An arginine on a target loop, with a tyrosine on one side and an acidic stretch on the other, is the landmark of this site. The target is a transposase IS200-like domain-containing protein, and its partner is a 66-residue minibinder.

Target sequence: MKIEYARNLPHLQYVGATFFVTFCLKGSLPAAVVQQLIAERDRAIKVLKEKNTEGFSEEVYKEQKRYFARIERTLDSGQYGHDWLKEPAVAEIVSKRLRDADGTGYELLAYCIMPNHVHLVVDSAIQLDTLQPEEEVSSANYRQLYQTLKVIKGGSAFEANKLLWRTGPFWQPESYDHYVRDPDELKRIINYTLQNPVKAGLVNDWQDWPYTYLSERV

Starting binder: DDDDDEEEIFGKDSSNSKFLSEKERIRLYKALRSLGYSRSQQRRTVMRVMELGLEVDDDFLAALAR

Modelled complex:
């Protein structure tokens, strides 16, 4: 899904892209809220498809950004679900997994672990370093973002559940991603990510939040 | 209300931005790497090309190599 859209949407080119990713604890996004947001997004995209005008791909991209922002608002409200990531040992499990993936599936630019969700900024261009000039991208030589996230989420869920004496889902199954195309947008997204715990009132300076990360190479 | 949230996270959209095809993006990254650009320089350059709506064709890549 992350590299290709569903069949009835235009393809966006994601290979080697920079992504802003959010994923959250099970229960953080009530099904009714998500269903309403999806229906609104799908309705807007259907109207754009019926117009079939120049700029359709750009208008779809903008609608997907609106959808992403509405998901973010729901998560930032903190009204729903669990806050297991507030426990330092749980947050450290997740933090270690995010950093351990750096250099293989992505280059890690920034992250923040909040009590119920994770913001992650990654650059997947590192995987293009070994491609020959005319070599095509395939599953043999490129790992899609969703595959990397599946490993991170699965491994951290297993370890976190052991620590918490739990079974069953730890993460909401969906991850939300946004393809970052603009350097000013990237700068704003990184700042948003770092400032999350300050905006939530957890610390006065983002550098005091132990579960914030900013790469020296940003 | 929704526009305020989007703008807080992403800022305002650029009217000139365009997508690069998979082939264009790969060619551009490889060209920048061969010229000795760091990963962050590569990332910023590719994003700038998209922001400015530039065409990544043989002439562009040849000009870049100078």
């Amino acid at each position: 899904m992350k590299i290709e859209y569903a069949r009835n949407l235009p393809h966006l080119q994601y290979v080697g892209a920079t992504f802003f990713v959010t994923f959250c604890l099970k229960g953080s996004l009530p099904a009714a809220v998500v269903q309403q947001l999806i229906a609104e997004r799908d309705r807007a995209i259907k109207v754009l498809k019926e117009k079939n005008t120049e700029g359709f791909s750009e208008e779809v991209y903008k609608e997907q950004k609106r959808y992403f922002a509405r998901i973010e608002r729901t998560l930032d409200s903190g009204q729903y679900g669990h806050d297991w990531l507030k426990e330092p040992a749980v947050a450290e499990i997740v933090s270690k997994r995010l950093r351990d993936a750096d250099g293989t599936g992505y280059e890690l630019l920034a992250y923040c672990i909040m009590p119920n969700h994770v913001h992650l900024v990654v650059d997947s261009a590192i995987q293009l370093d070994t491609l020959q000039p005319e070599e095509e991208v395939s599953s043999a030589n490129y790992r899609q973002l969703y595959q990397t996230l599946k490993v991170i989420k699965g491994g951290s869920a297993f370890e976190a559940n052991k620590l918490l004496w739990r079974t069953g889902p730890f993460w909401q199954p969906e991850s939300y991603d946004h393809y970052v195309r603009d350097p000013d947008e990237l700068k704003r997204i990184i700042n948003y990510t770092l400032q999350n715990p300050v905006k939530a009132g957890l610390v006065n300076d983002w550098q005091d939040w132990p579960y914030t990360y900013l790469s020296e190479r940003v | 209300d929704d526009d305020d949230d989007e703008e807080e996270i992403f800022g305002k959209d650029s009217s000139n931005s365009k997508f690069l095809s998979e082939k264009e993006r790969i060619r551009l990254y490889k060209a920048l790497r061969s010229l000795g650009y760091s990963r962050s320089q590569q990332r910023r350059t590719v994003m700038r090309v998209m922001e400015l709506g530039l065409e990544v064709d043989d002439d562009f890549l040849a000009a870049l190599a100078r």

All structures and binding outcomes here are computed, not measured. Replacements are made in the binder, and the residues they contact belong to the target. Each variant is compared with the parent sequence, the best design so far.

Problem. How does p.Phe19Gln alter recognition of the target?

Solution. Predicted recognition is unchanged. The loop phenylalanine lies against Leu12, Ser57, Tyr61, Tyr179 and the landmark Arg181. Glutamine trades all this for a hydrogen bond to Tyr179, so the ring seems dispensable.

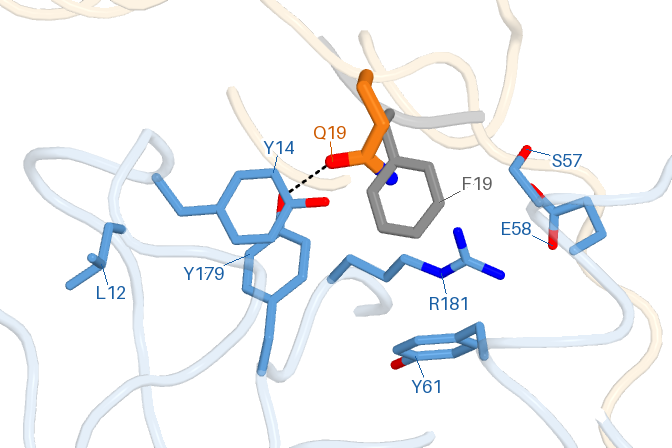
Binder p.Phe19Gln near target Tyr61, Tyr179 and Arg181, with the old side chain gray, the new orange and target residues blue. Only one of the repeated predictions is pictured each time, with dashes for its possible hydrogen bonds; the description keeps to bonds found in a majority of the models.

Problem. Should p.Ser40Trp/p.Glu51Lys keep, gain or lose binding?

Solution. It is expected to keep it. In binder helix 3, Lys51 turns like-charge proximity to Asp182 and Asp184 into salt bridges, while position 40 only grazes Arg217 either way. The contacts leave the lack of gain unexplained.

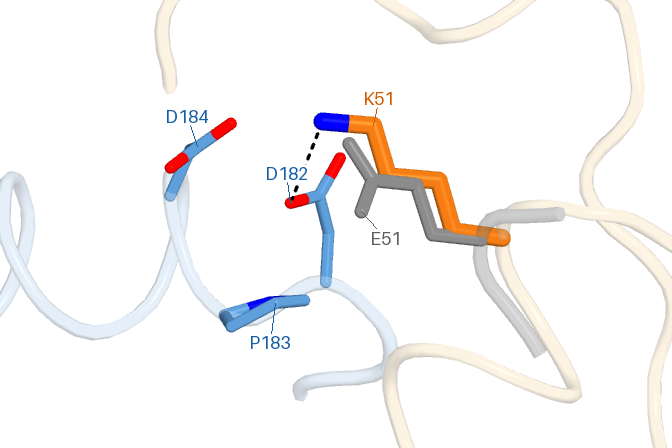
Binder p.Glu51Lys beside target Asp182, Pro183 and Asp184.

Problem. Does binding rise after p.Phe10Leu/p.Phe19Asn?

Solution. No, predicted binding stays flat. Leu10, in binder helix 1, retains packing against Lys65, Phe68, His178 and Ile189, suggesting that a smaller hydrophobe suffices. Binder Asn19 hydrogen-bonds to Tyr179, as glutamine does.

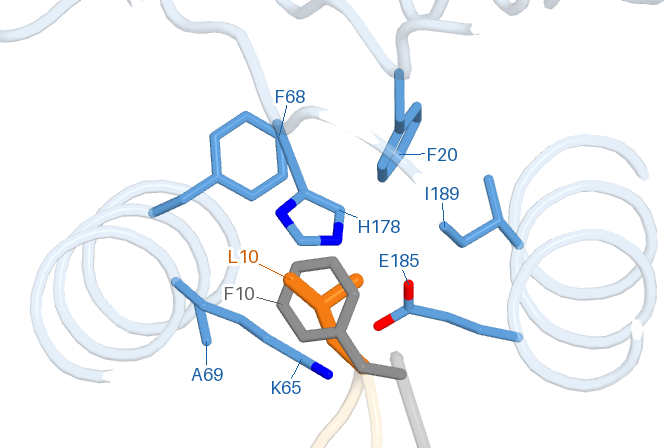
Binder p.Phe10Leu among target Lys65, Phe68, His178 and Ile189.

Problem. Is p.Arg39Ile worth synthesizing for tighter binding?

Solution. No, it is predicted to bind worse. This helix 3 arginine forms salt bridges with Glu107 and Asp129. Isoleucine touches Ile126 and Asp129 but lacks the charge that this acidic patch probably favors.

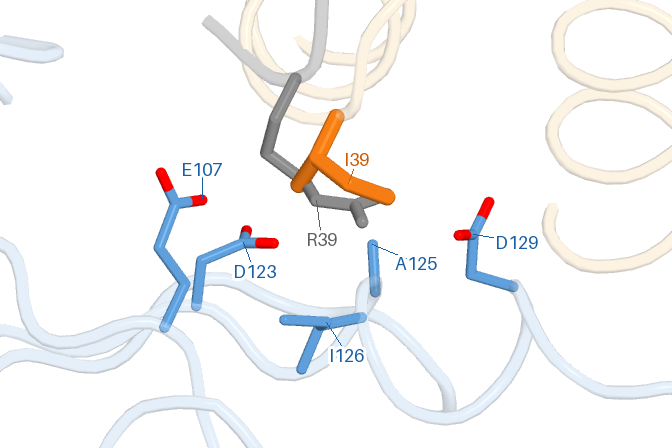
Binder p.Arg39Ile near target Glu107, Ile126 and Asp129.

Problem. Does p.Ile26Val/p.Met50Gln hold the target more firmly than the parent sequence does?

Solution. Yes, the modelled hold is firmer, and both replacements carry forward. In binder helix 2, Val26 largely gives up packing against Val15 and Val137. In helix 3, Gln50 adds hydrogen bonds to Tyr179 and the Arg181 backbone, where methionine only packs. These bonds may help, but neither replacement is tested alone.

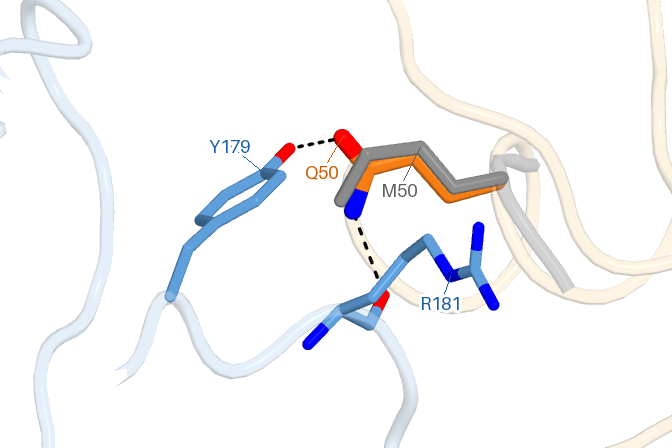
Binder p.Met50Gln beside target Tyr179 and Arg181.

Problem. Does p.Glu7Arg/p.Ile9Leu/p.Tyr29Arg strengthen or weaken the complex?

Solution. It greatly weakens the predicted complex. In binder helix 1, position 7 loses its backbone hydrogen bond to Arg188, and Leu9 exchanges Ala69 and Glu72 for Phe68. In helix 2, Arg29 pairs with Asp123 but forfeits tyrosine's Leu128 packing and bond to the Gly16 backbone. Any of these could contribute.

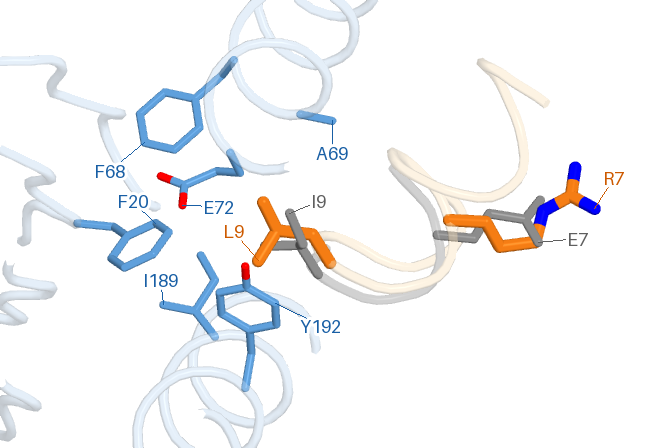
Binder p.Glu7Arg/p.Ile9Leu with target Phe20, Phe68, Ala69, Glu72 and Tyr192.

Problem. How does p.Glu8Gln/p.Asp13Ser/p.Arg33Phe alter recognition?

Solution. Computed recognition worsens. Binder positions 8 (helix 1) and 13 (loop) lose salt bridges to Lys199 and Lys65, respectively. Phe33, in binder helix 2, cannot reproduce arginine's hydrogen bonds to the Leu128 and Leu131 backbones. The combined polar losses are a plausible cause.

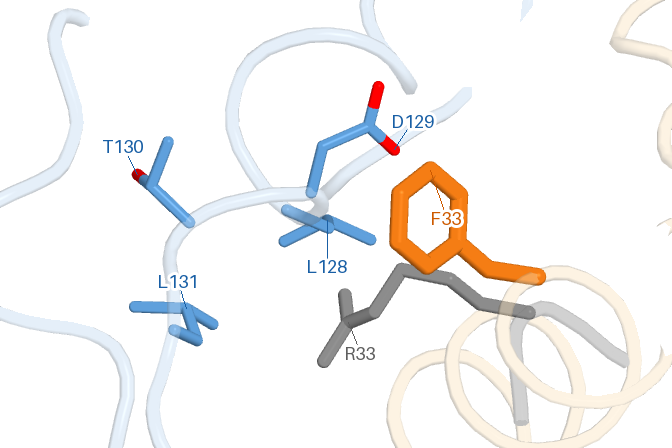
Binder p.Arg33Phe near target Leu128, Asp129 and Leu131.

Problem. Should p.Asp1Gly keep, gain or lose binding?

Solution. It is predicted to keep it. The terminal aspartate merely brushes Arg73 and glycine makes no lasting contact, so little seems at stake.

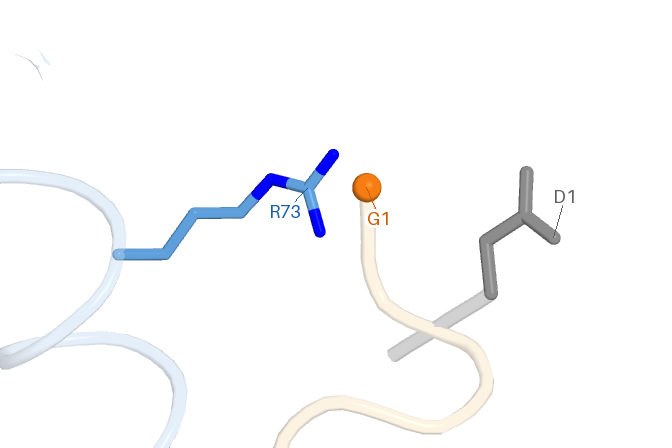
Binder p.Asp1Gly near target Arg73, with the old binder overlaid on the new pose.

Problem. Does binding rise after p.Met47Leu?

Solution. Yes, predicted binding rises, and Leu47 joins the parent sequence. This helix 3 position keeps Asp182, Pro183 and Leu186 as neighbours, leaves Thr18 and Val180, and reaches Arg181. The less flexible leucine may fit this surface at a lower cost in mobility.

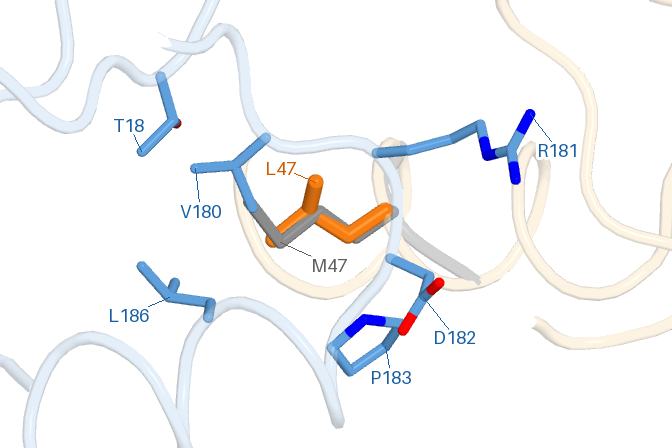
Binder p.Met47Leu near target Arg181, Asp182, Pro183 and Leu186.

Problem. Is p.Glu6Gln/p.Leu47Phe/p.Gln50Phe worth synthesizing for tighter binding?

Solution. No, it is expected to bind far worse. Binder Gln6, in helix 1, loses contact with Arg66, and binder Phe50 loses the bond to the Arg181 backbone. Binder Phe47 additionally reaches Thr18 and Val180, so wider contact is no guarantee. The neighbouring rings may crowd each other, though no cause is isolated.

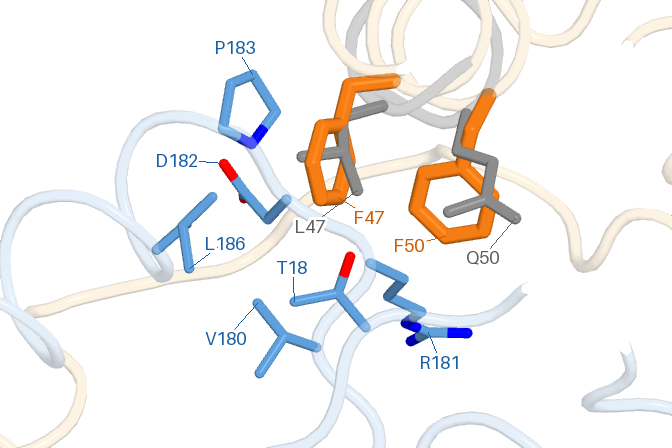
Binder p.Leu47Phe/p.Gln50Phe near target Thr18, Val180, Arg181 and Pro183.

Problem. Does p.Asp2Ala/p.Glu6Lys/p.Glu51Gln leave the target more firmly bound?

Solution. Yes, the prediction is firmer binding, and all three carry forward. Binder Ala2 surrenders salt bridges to Arg70 and Arg73, while position 6 still rests against Lys65 and Arg66. Binder Gln51 removes a negative charge near Asp182 and Asp184 and hydrogen-bonds to the latter. Relieved repulsion is at most a partial explanation, since the Lys51 variant shows no gain.

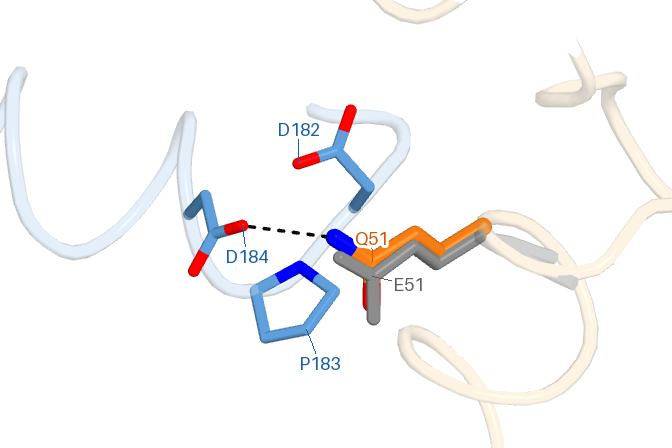
Binder p.Glu51Gln beside target Asp182, Pro183 and Asp184.

Problem. Does p.Glu22Asp strengthen or weaken the complex?

Solution. It is predicted to do neither. The helix 2 glutamate touches Gln13 and Val15. The shorter aspartate hydrogen-bonds to the Tyr14 and Val15 backbones, apparently an even exchange.

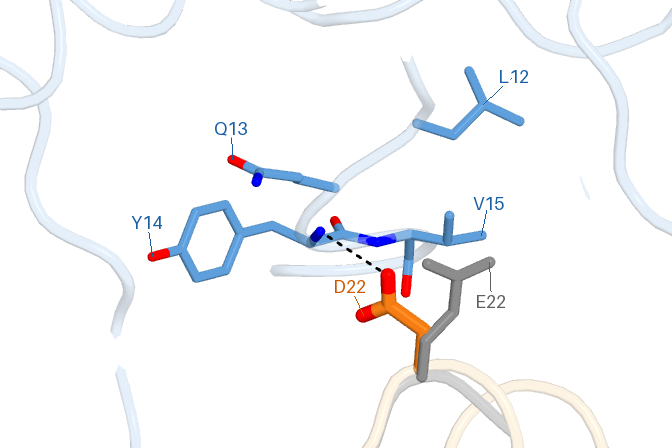
Binder p.Glu22Asp near target Gln13, Tyr14 and Val15.

Problem. How does p.Glu8Ala/p.Arg39Glu alter recognition?

Solution. Modelled recognition worsens. Binder Ala8 loses the Lys199 salt bridge and a backbone bond to Arg188. Binder Glu39 loses bridges to Asp123 and Asp129 and brings negative charge near Glu107 and Asp129. Missing positive charge fits the isoleucine result, though either replacement could matter.

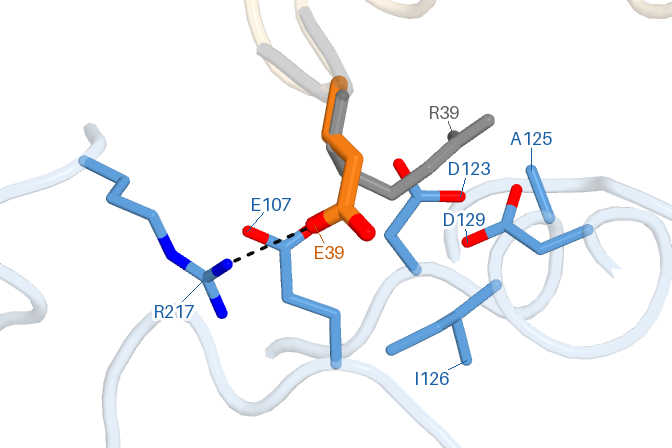
Binder p.Arg39Glu among target Glu107, Asp123 and Asp129.

Problem. Should p.Lys6Val keep, gain or lose binding?

Solution. It is expected to keep it. Both side chains lie against Lys65 and Arg66, suggesting that the earlier triple replacement's gain does not depend on this lysine's charge.

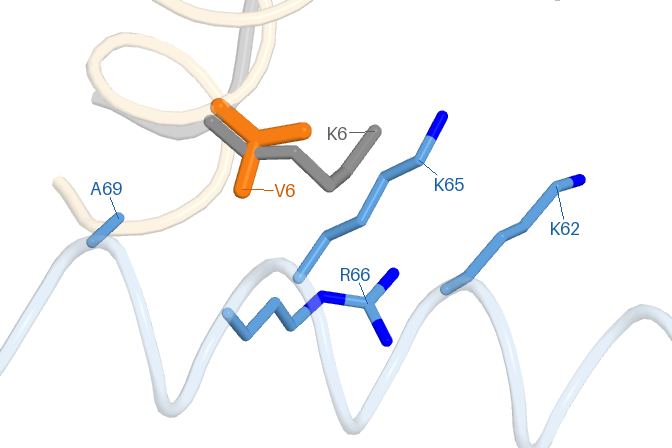
Binder p.Lys6Val beside target Lys65 and Arg66.

Problem. Does binding rise after p.Arg39Lys?

Solution. No, computed binding stays flat. Lysine loses contact with Glu107, Asp123 and Ala125 but keeps Ile126 packing and the Asp129 salt bridge. Set against isoleucine and glutamate, this suggests that positive charge matters more than arginine's shape.

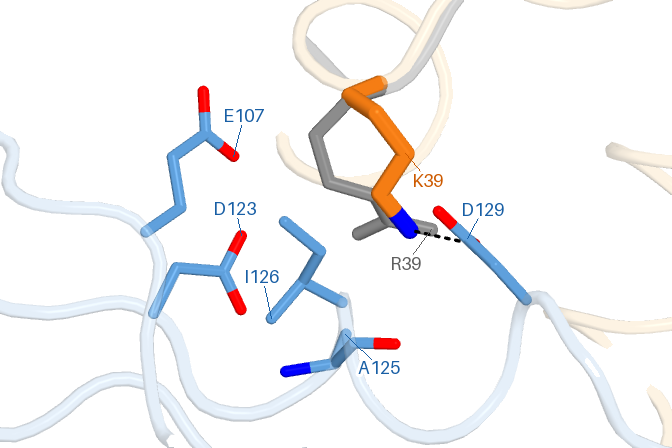
Binder p.Arg39Lys near target Asp123, Ile126 and Asp129.

Problem. Is p.Phe19Pro worth synthesizing for tighter binding?

Solution. Probably not, as predicted binding is unchanged. Proline leaves Tyr61 but still meets Tyr179 and Arg181, again pointing to a tolerant loop position.

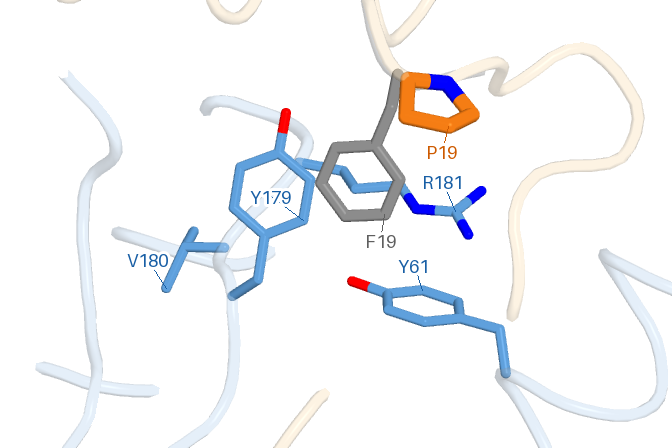
Binder p.Phe19Pro near target Tyr61, Tyr179 and Arg181.

Problem. Does p.Ser17Asp/p.Lys18Glu hold the target more firmly than the parent sequence does?

Solution. No, the predicted hold is less firm. In the binder loop, position 17 leaves Arg181, gains a backbone bond to Ser57 and sits beside acidic Glu58, while position 18 loses its faint contact with Arg181. Repulsion may contribute, as may binder Arg39 losing its bridge to Asp123.

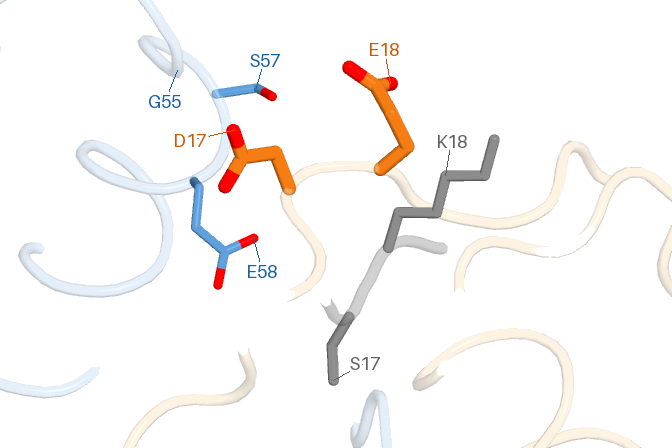
Binder p.Ser17Asp/p.Lys18Glu near target Ser57 and Glu58, with the old binder overlaid on the new pose.

The best design carries p.Asp2Ala/p.Glu6Lys/p.Ile26Val/p.Met47Leu/p.Met50Gln/p.Glu51Gln. It is predicted to bind far better than the start, with a confidently modelled interface.

Final binder: DADDDKEEIFGKDSSNSKFLSEKERVRLYKALRSLGYSRSQQRRTVLRVQQLGLEVDDDFLAALAR

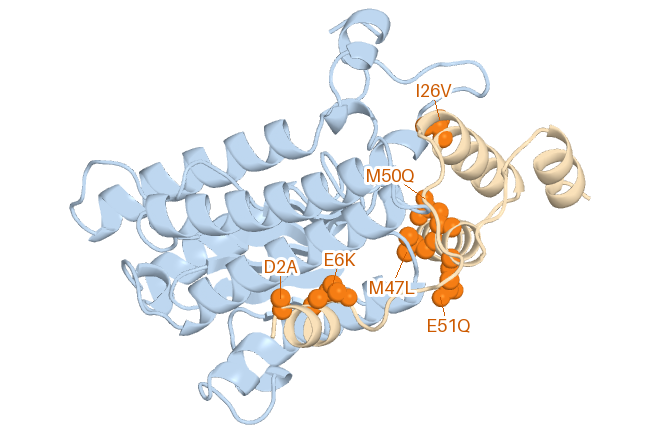
The final complex, with the target pale blue, the binder pale orange and side chains that differ from the start as orange spheres.

The predictions favor a binder whose third helix offers arginine or lysine at position 39 to the acidic patch of target Glu107, Asp123 and Asp129, and leucine at 47 to target Pro183 and Leu186. Hydrogen-bonding glutamines at 50 and 51 appear to suit the stretch from target Arg181 to Asp184, although each is tested only with other replacements. Binder Arg43 also pairs with the acidic patch, but its importance is untested.

Elsewhere, the favored binder keeps hydrophobic side chains at 9 and 10, acids at 8 and 13 facing target lysines, Tyr29 for packing and Arg33 for bonds to the target backbone, all on evidence from combined replacements. Binder positions 1, 6, 19 and 22 tolerate the single changes tried. The predictions argue against removing the positive charge at 39 and, less certainly, against paired aromatic rings at 47 and 50 or paired acids at 17 and 18.